Q: The target is a GGDEF domain-containing protein from Shewanella, shown here as: MQKLASVDPLTGLYNRRQLTAVFEHCLVTHRRSEEQFGLLLLDVDHFKTINDRYGHDAGDLMLTHLASLMKVHSRHDDWAFRVGGEEFCLLVVRSNQQLLQQVAERLRQDIEQHPGQYNDQKISFTVSIGIAVWPEDGSTFASLYRQADRRLYQAKKDGRNTVVA

The starting design is this 72-residue minibinder: MSLKEIISALHDLIDFLYALLKTAPEEEKKKIRKAIRIALAIIHVLKVIYDRRNGRFQGRFNPNVLRSYLEQ

Structure prediction before any mutation:
């Protein structure tokens, strides 16, 4: 049984506990390189409204839809996580500020353009995304995550369905 | 060519297609966007296969995602 240690049972993504371990691995592997890595923190816009209107089974299906799109847009060395009820994280390795913004914006647009499906209904939703880049935005997990979280909050304040880096 | 290399090449193709969108005539943009969706659909399938072969539980196939890409 893997579910205790590493994996979110709804989405199949790694969980919050695994995020910390993977981050420490990224520190080790990037320490001696000229390459950076980044953290994209995502939140589903108006997720409560989806649940209220369509029911929790539909909301769950939208979360699995989101997880699949995140995996498509990650490279095979990148890591995708569910860190809260409607909160997700993508850890993008061997990247830079420009690539991170590109990945985030492509993912955001793809989510908006490709609704999830529950029974015979298409359910559109969007995400807000905050980006933080190691090491410029923080040298530790806590500081990097805090910066991404601030930018995610700003994305929501800016009207949602947007990326803040 | 390994699955890892094929997935990487598809991501490189997508990068190229997005660069083409910036300068393409409007008549060509629909075709380029369709090519991007097809590449994304292929990546979805290949990543499930890759993850399962490598013992990664993240390899869950989602037929609704595939349908969404191909029916746009």
């Amino acid at each position: 049984m893997q579910k205790l240690a590493s994996v979110d049972p709804l989405t199949g993504l790694y969980n919050r506990r695994q995020l910390t371990a993977v981050f420490e691995h990224c520190l080790v592997t990037h320490r001696r390189s000229e390459e950076q890595f980044g953290l994209l923190l995502l939140d589903v816009d108006h997720f409560k409204t989806i649940n209220d209107r369509y029911g929790h089974d539909a909301g769950d299906l939208m979360l699995t839809h989101l997880a699949s799109l995140m995996k498509v847009h990650s490279r095979h060395d990148d890591w995708a996580f569910r860190v809260g009820g409607e909160e997700f994280c993508l850890l993008v390795v061997r990247s830079n500020q420009q690539l991170l913004q590109q990945v985030a914006e492509r993912l955001r647009q793809d989510i908006e353009q490709h609704p999830g499906q529950y029974n015979d209904q298409k359910i559109s939703f969007t995400v807000s995304i905050g980006i933080a880049v190691w090491p410029e935005d923080g040298s530790t997990f806590a500081s990097l995550y805090r910066q991404a979280d601030r930018r995610l909050y700003q994305a929501k304040k800016d009207g949602r369905n947007t990326v803040v880096a | 060519m390994s699955l890892k290399e094929i997935i990487s090449a598809l991501h490189d193709l997508i990068d190229f297609l997005y660069a083409l969108l910036k300068t393409a005539p409007e008549e060509e943009k629909k075709k380029i966007r369709k090519a991007i969706r097809i590449a994304l659909a292929i990546i979805h399938v290949l990543k499930v296969i890759y993850d399962r072969r490598n013992g990664r539980f993240q390899g869950r196939f989602n037929p609704n995602v595939l349908r969404s890409y191909l029916e746009q």

How does it sit?

A: Every structure and binding outcome here is computed, not measured. The binder's first helix faces the target's Arg75 and Arg106, and its second covers the target's Val72. The following loop runs past the target's Tyr14 and Lys71, and the third helix meets the target's Leu69, Asp110 and His114. Each mutant alters the current lead, initially this design, and its substitutions are dropped unless it takes over.

Q: Is K47N predicted to impair binding?

A: Yes, severely. The binder's Lys47, in helix 2, hydrogen-bonds to the backbone of the target's Lys71 and Ser74, and to the Ser74 side chain. The mutant finds no reliable placement, perhaps because asparagine is too short to reach them.

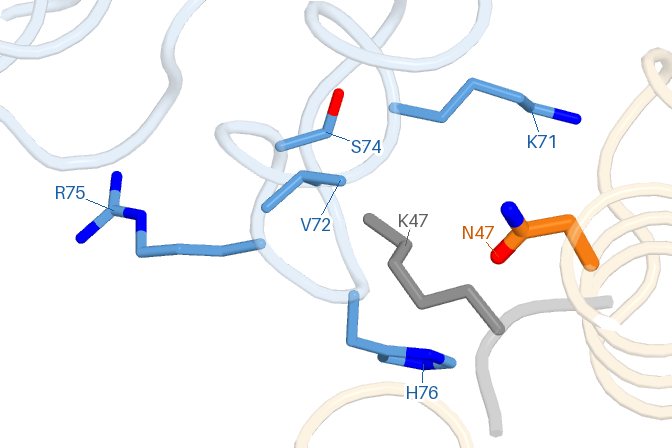
K47N near the target's Lys71 and Ser74, with the old side chain gray, the new one orange and target residues blue. Only one of the repeated predictions is pictured each time, with dashes for its possible hydrogen bonds; the text counts only contacts that most of the models share.

Q: Briefly: Q72Y and predicted binding?

A: It weakens. The binder's last residue, Gln72, only grazes the target's Gln113, and tyrosine makes no lasting contact. So small a change in contacts does little to explain the loss.

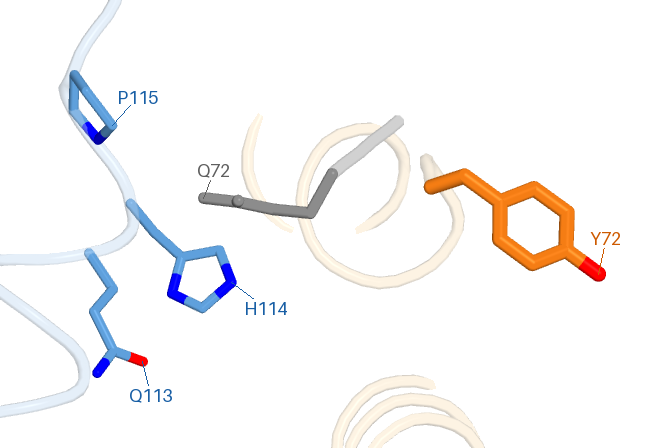
Q72Y beside the target's Gln113, His114 and Pro115.

Q: Should D15W make the binder stickier?

A: No, it is predicted to be much less sticky. The binder's Asp15, in helix 1, forms salt bridges with the target's Arg75 and Arg106. Bulky, neutral tryptophan cannot replace that pairing, and no clear binding mode emerges.

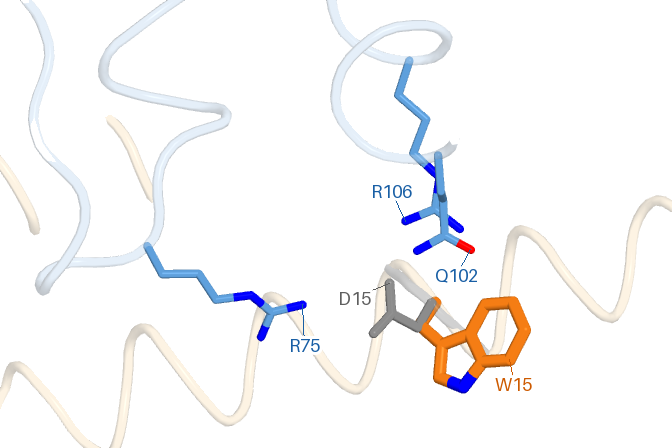
D15W overlaid on the earlier pose, near the target's Arg75 and Arg106.

Q: True or false: with Y18W, L40F, I43M and Q58W, the binder is expected to bind less well than the current lead.

A: True, by a wide margin. The binder's Tyr18 lies against the target's Arg106, its Leu40 and Ile43 against the target's Val72, and its Gln58 against the target's Tyr14 and Lys71. The mutant's placement is uncertain. Added bulk may crowd the interface, but no single substitution can be blamed.

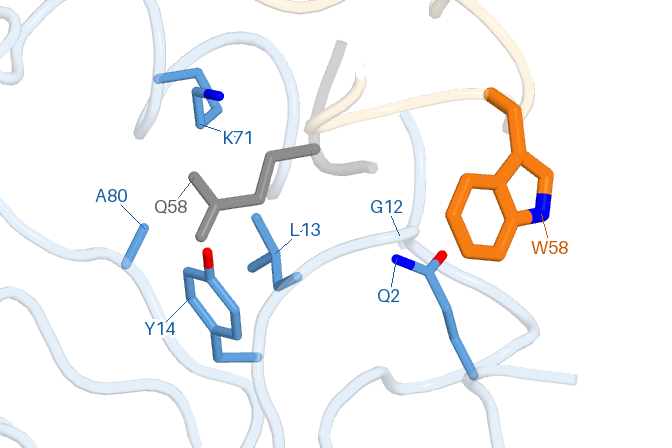
Q58W overlaid on the earlier pose, near the target's Tyr14 and Lys71.

Q: What is the expected affinity change for D15E?

A: A large decrease. Glutamate keeps the charge that pairs the binder's Asp15 with the target's arginines, yet the model cannot dock it convincingly. Since tryptophan also fares badly, length and shape probably matter alongside charge.

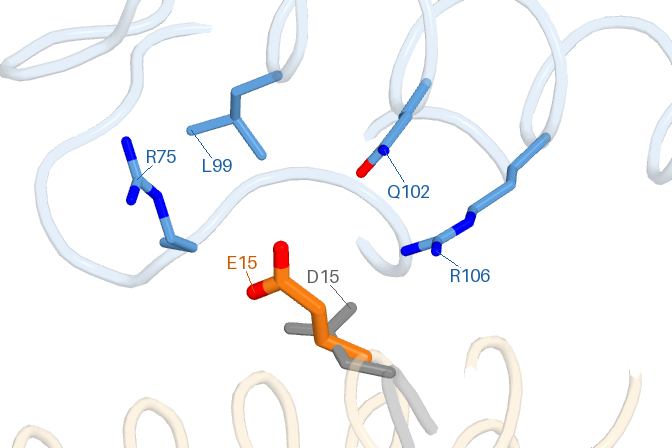
D15E near the target's Arg75, Gln102 and Arg106.

Q: Does F57P impair binding in the model?

A: No, predicted binding improves, and this mutant becomes the current lead. The binder's loop residue Phe57 rests on the target's Val7; proline keeps that contact and adds the target's Tyr14. Proline often sits well against aromatic rings and may also steady the loop.

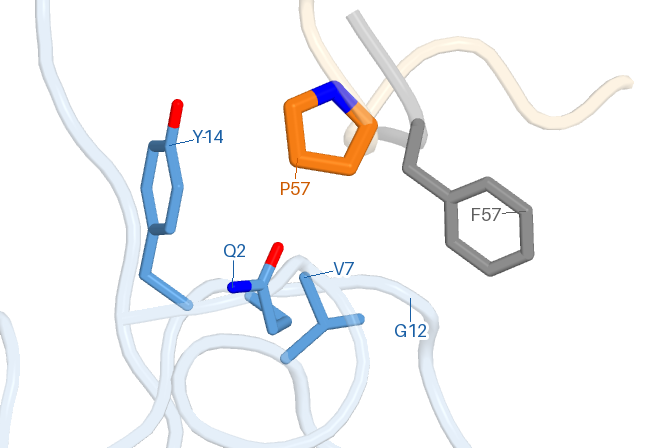
F57P beside the target's Val7 and Tyr14.

Q: Briefly: K4T, Y18V, L40Q and Y69R together, and predicted binding?

A: It drops sharply, with no dependable pose. The binder's Lys4 is peripheral, but its Tyr18 and Leu40 supply packing, and its Tyr69, in helix 3, lies on the target's Leu69 and hydrogen-bonds to the target's Asp110. Their separate contributions are unknown.

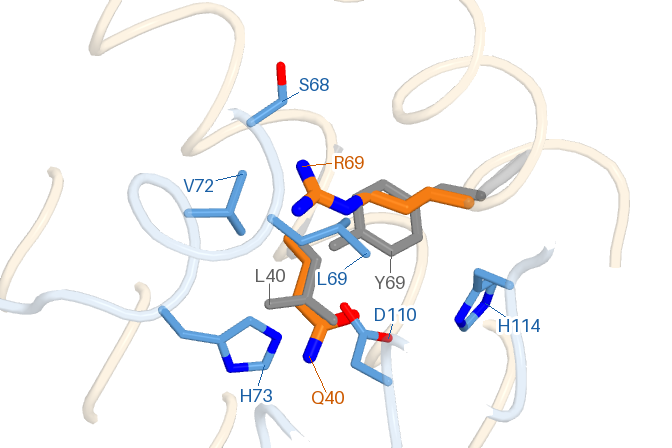
Y69R and L40Q overlaid on the earlier pose, near the target's Leu69, Val72 and Asp110.

Q: Is G59V expected to make the binder stickier?

A: No, about equally sticky in the model. The binder's loop residue Gly59 just brushes the target's Lys71, whereas valine nestles against the target's Leu13, Ala67, Ser68 and Lys71. However, the binder's Lys47 and Arg60 lose hydrogen bonds to the target backbone, and its Lys47 and Arg56 approach the target's like-charged Lys71. Gains and losses may cancel.

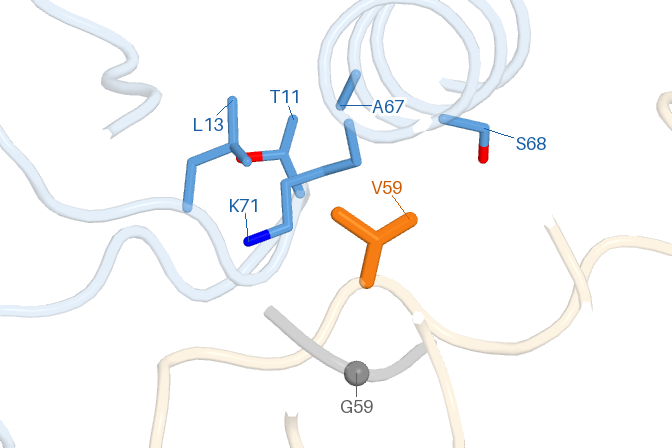
G59V near the target's Leu13, Ala67, Ser68 and Lys71, with the old binder overlaid on the new pose.

Q: True or false: R56H leaves predicted binding weaker than the current lead's.

A: False; it is about the same. The binder's loop residue Arg56 hydrogen-bonds to the backbone of the target's Asp78, while histidine holds no consistent contact. That bond appears dispensable.

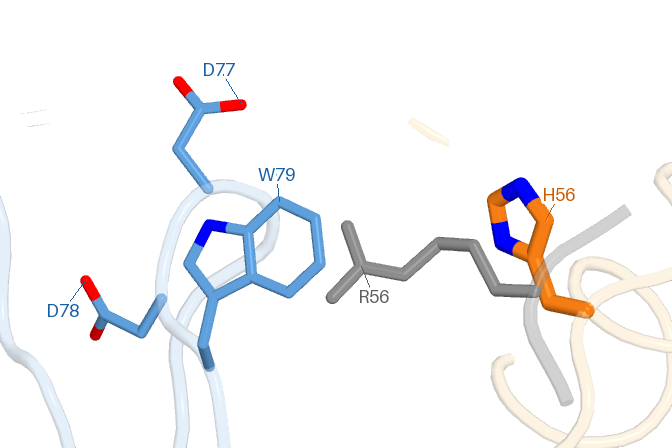
R56H near the target's Asp77, Asp78 and Trp79.

Q: What affinity change is expected from I14L?

A: A large decrease, with no trustworthy pose. The binder's Ile14 only skims the target's Arg106, so the contacts do not explain it. Leucine's different branching might disturb how helix 1 fits within the binder.

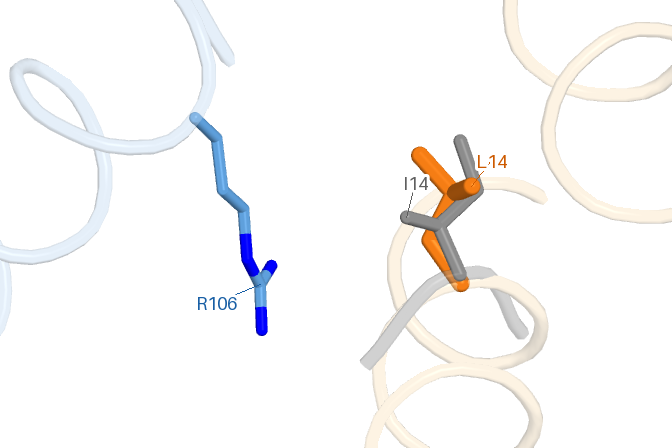
I14L overlaid on the earlier pose, beside the target's Arg106.

Q: Are K4P, Y18E, L40A and Y69W together predicted to impair binding?

A: Yes, greatly, and the binder's position becomes unclear. Alanine offers less surface to the target's Val72, tryptophan lacks the hydroxyl that meets the target's Asp110, glutamate removes the ring beside the target's Arg106, and proline could distort helix 1. Any might contribute.

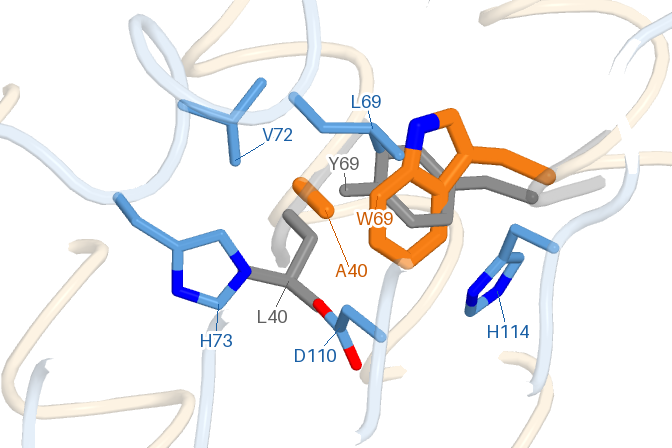
Y69W and L40A near the target's Leu69, Val72 and Asp110.

Q: Briefly: Y69F and predicted binding?

A: It weakens greatly. Phenylalanine still touches the target's Leu69 and His114, and adds the target's Val72, but the hydrogen bond to the target's Asp110 disappears. The binder's Val65 also leaves the target's Leu69. Only a hydroxyl is removed, suggesting that it anchors helix 3.

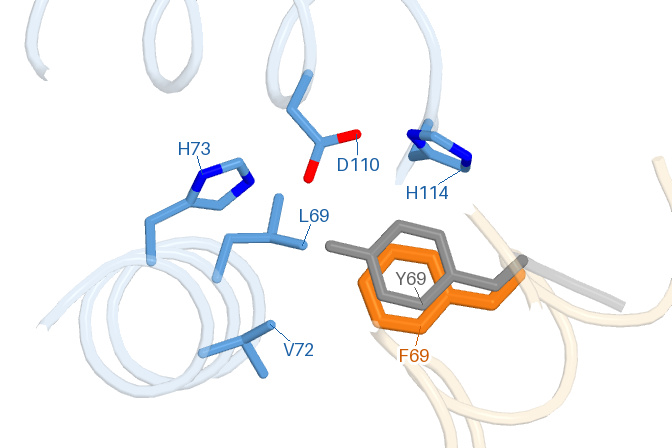
Y69F among the target's Leu69, Val72, Asp110 and His114.

Q: Should D12L, I14L, D15E and V65S make the binder stickier?

A: No, far less sticky by prediction, and the pose changes. The binder's position 12 loses its salt bridge to the target's Arg75, and its Glu15 pairs with the target's Arg17 instead. Its Leu14 meets the target's Ser6, and its position 65 moves from the target's His65 to Val72. I14L and D15E each do badly alone, so the other substitutions cannot be judged.

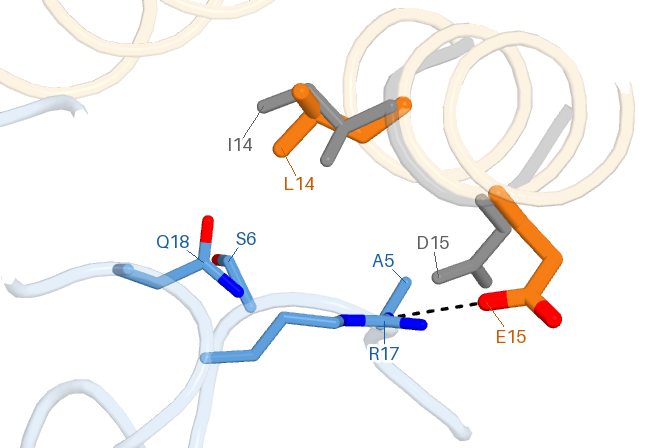
D15E and I14L near the target's Ala5, Ser6 and Arg17, with the old binder overlaid on the new pose.

Q: True or false: with K4T, R37Y, H44N and K47H, predicted binding falls below the current lead's.

A: True, far below. The binder's Thr4 reaches the target's His76, its Tyr37 hydrogen-bonds to the target's Gln113, and its Asn44 stays on the target's Val72. Its His47 keeps lysine's bonds to the target backbone but misses the target's Ser74 side chain, and its His11 loses a bond to the target's Val72 backbone. These shifts reveal no single cause.

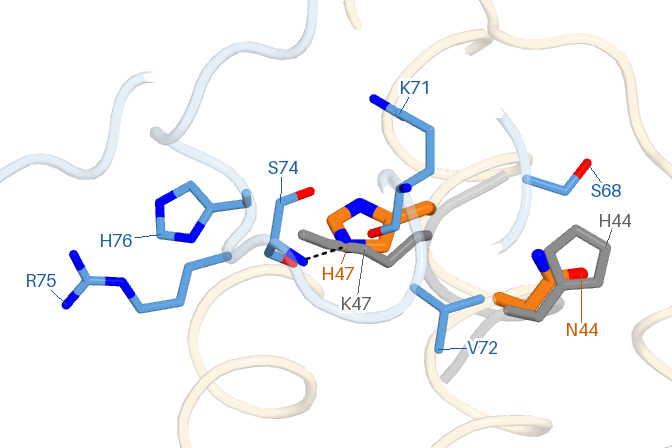
K47H and H44N near the target's Lys71, Val72 and Ser74.

Q: What is the expected affinity change with I7V, Y18K, R37Y and R56W?

A: A large decrease, without a settled pose. The binder's Ile7 and Arg37 have little or no target contact, and its Arg56 can give way to histidine. Lysine replacing its Tyr18 could repel the target's Arg106, though no mutant isolates that.

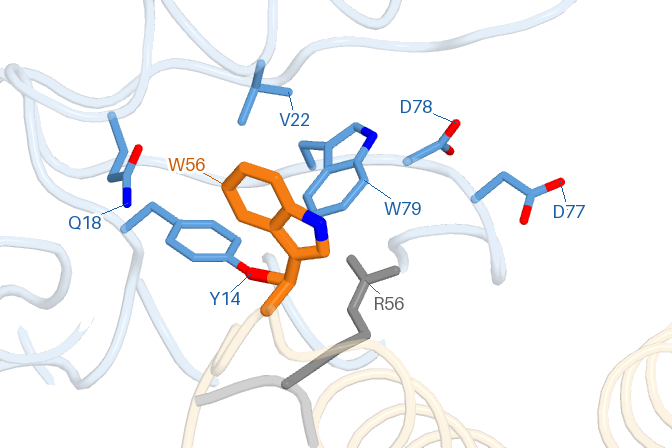
R56W near the target's Tyr14, Asp78 and Trp79.

Q: Is S68Y predicted to impair binding?

A: Yes, badly. The binder's Ser68, in helix 3, touches the target's His114, and tyrosine extends to the target's Pro115. But the binder's Asn64 and Val65 lose the target's Gln117 and His65, respectively, and its His11 loses the bond to the target's Val72. The large ring may lever helix 3 out of place.

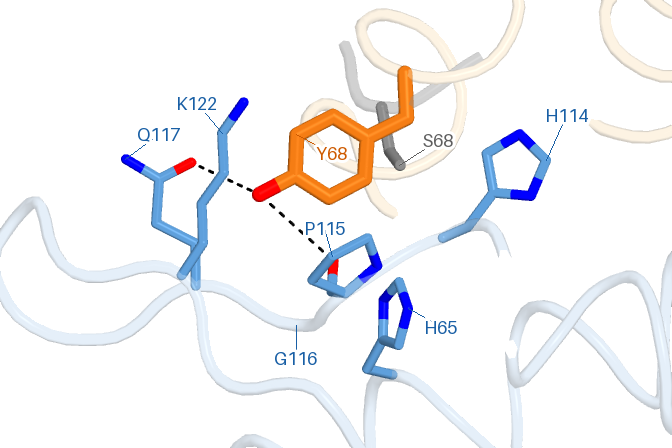
S68Y beside the target's His114, Pro115 and Gln117.

Q: Briefly: L40R and predicted binding?

A: It improves greatly, making this the current lead. Like the binder's Leu40, arginine lies along the target's Val72 and His73, but it also forms a salt bridge with the target's Asp110. Its long stem probably preserves the packing while its tip reaches the acid. The binder's Lys4 gains a hydrogen bond to the target's His76, while its His11 loses the one to the target's Val72.

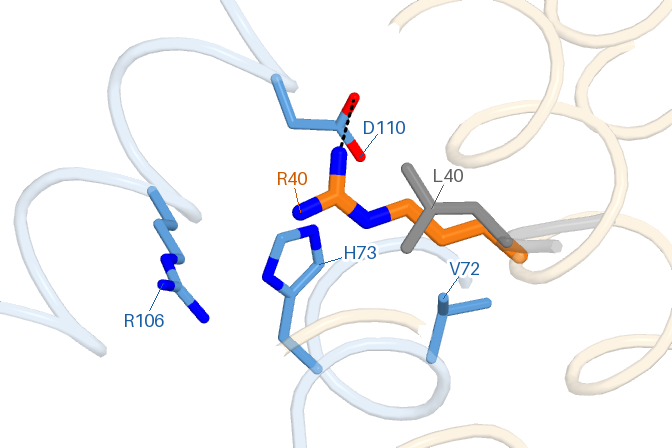
L40R beside the target's Val72, His73 and Asp110.

Q: Should S8E, I32V, Q58S and G59V make the binder stickier?

A: Yes, it is predicted to be stickier and becomes the current lead. Where serine hardly reached the target's Arg75, the binder's Glu8 forms a salt bridge, and also hydrogen-bonds to the target's His76 backbone. The binder's Ser58 gives up the target's Tyr14, its Val59 settles against the target's Ala67, Ser68 and Lys71, and its Val32 stays off the interface. G59V alone made little difference on the earlier lead, and the credit here cannot be divided.

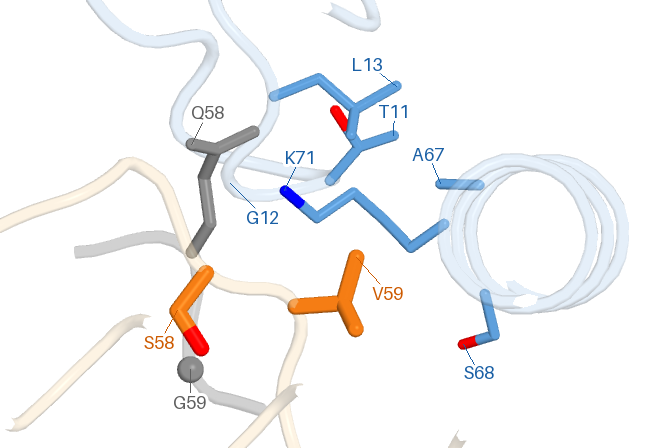
G59V and Q58S near the target's Gly12, Ala67 and Lys71, with the old binder overlaid on the new pose.

Q: Which design is best overall?

A: That last mutant, carrying F57P, L40R, S8E, I32V, Q58S and G59V. It is predicted to bind far better than the start, with a confidently modelled interface: MSLKEIIEALHDLIDFLYALLKTAPEEEKKKVRKAIRIARAIIHVLKVIYDRRNGRPSVRFNPNVLRSYLEQ

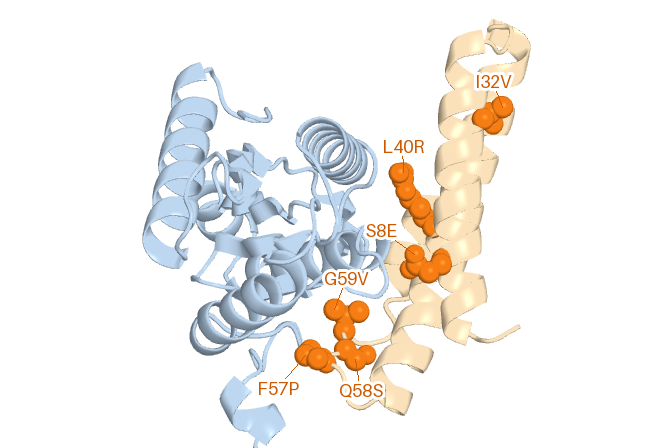
The final complex, with the target pale blue, the binder pale orange and side chains that differ from the start as orange spheres.

Q: What does this target want from a binder?

A: The predictions favor acids on helix 1 facing the target's Arg75 and Arg106, especially aspartate at binder position 15, accompanied by Asp12 and Glu8. For the target's Asp110, they favor arginine at binder position 40 and tyrosine, with its hydroxyl, at 69. The binder's Arg40, Ile43 and His44 cover the target's Val72, while its long Lys47 reaches the target backbone at Lys71 and Ser74. Proline at binder position 57 suits the target's Val7 and Tyr14.

They disfavor large rings at binder positions 15, 68 and 72, asparagine at 47, and even the conservative D15E, I14L and Y69F. Extra contacts seem to help little when they displace existing ones.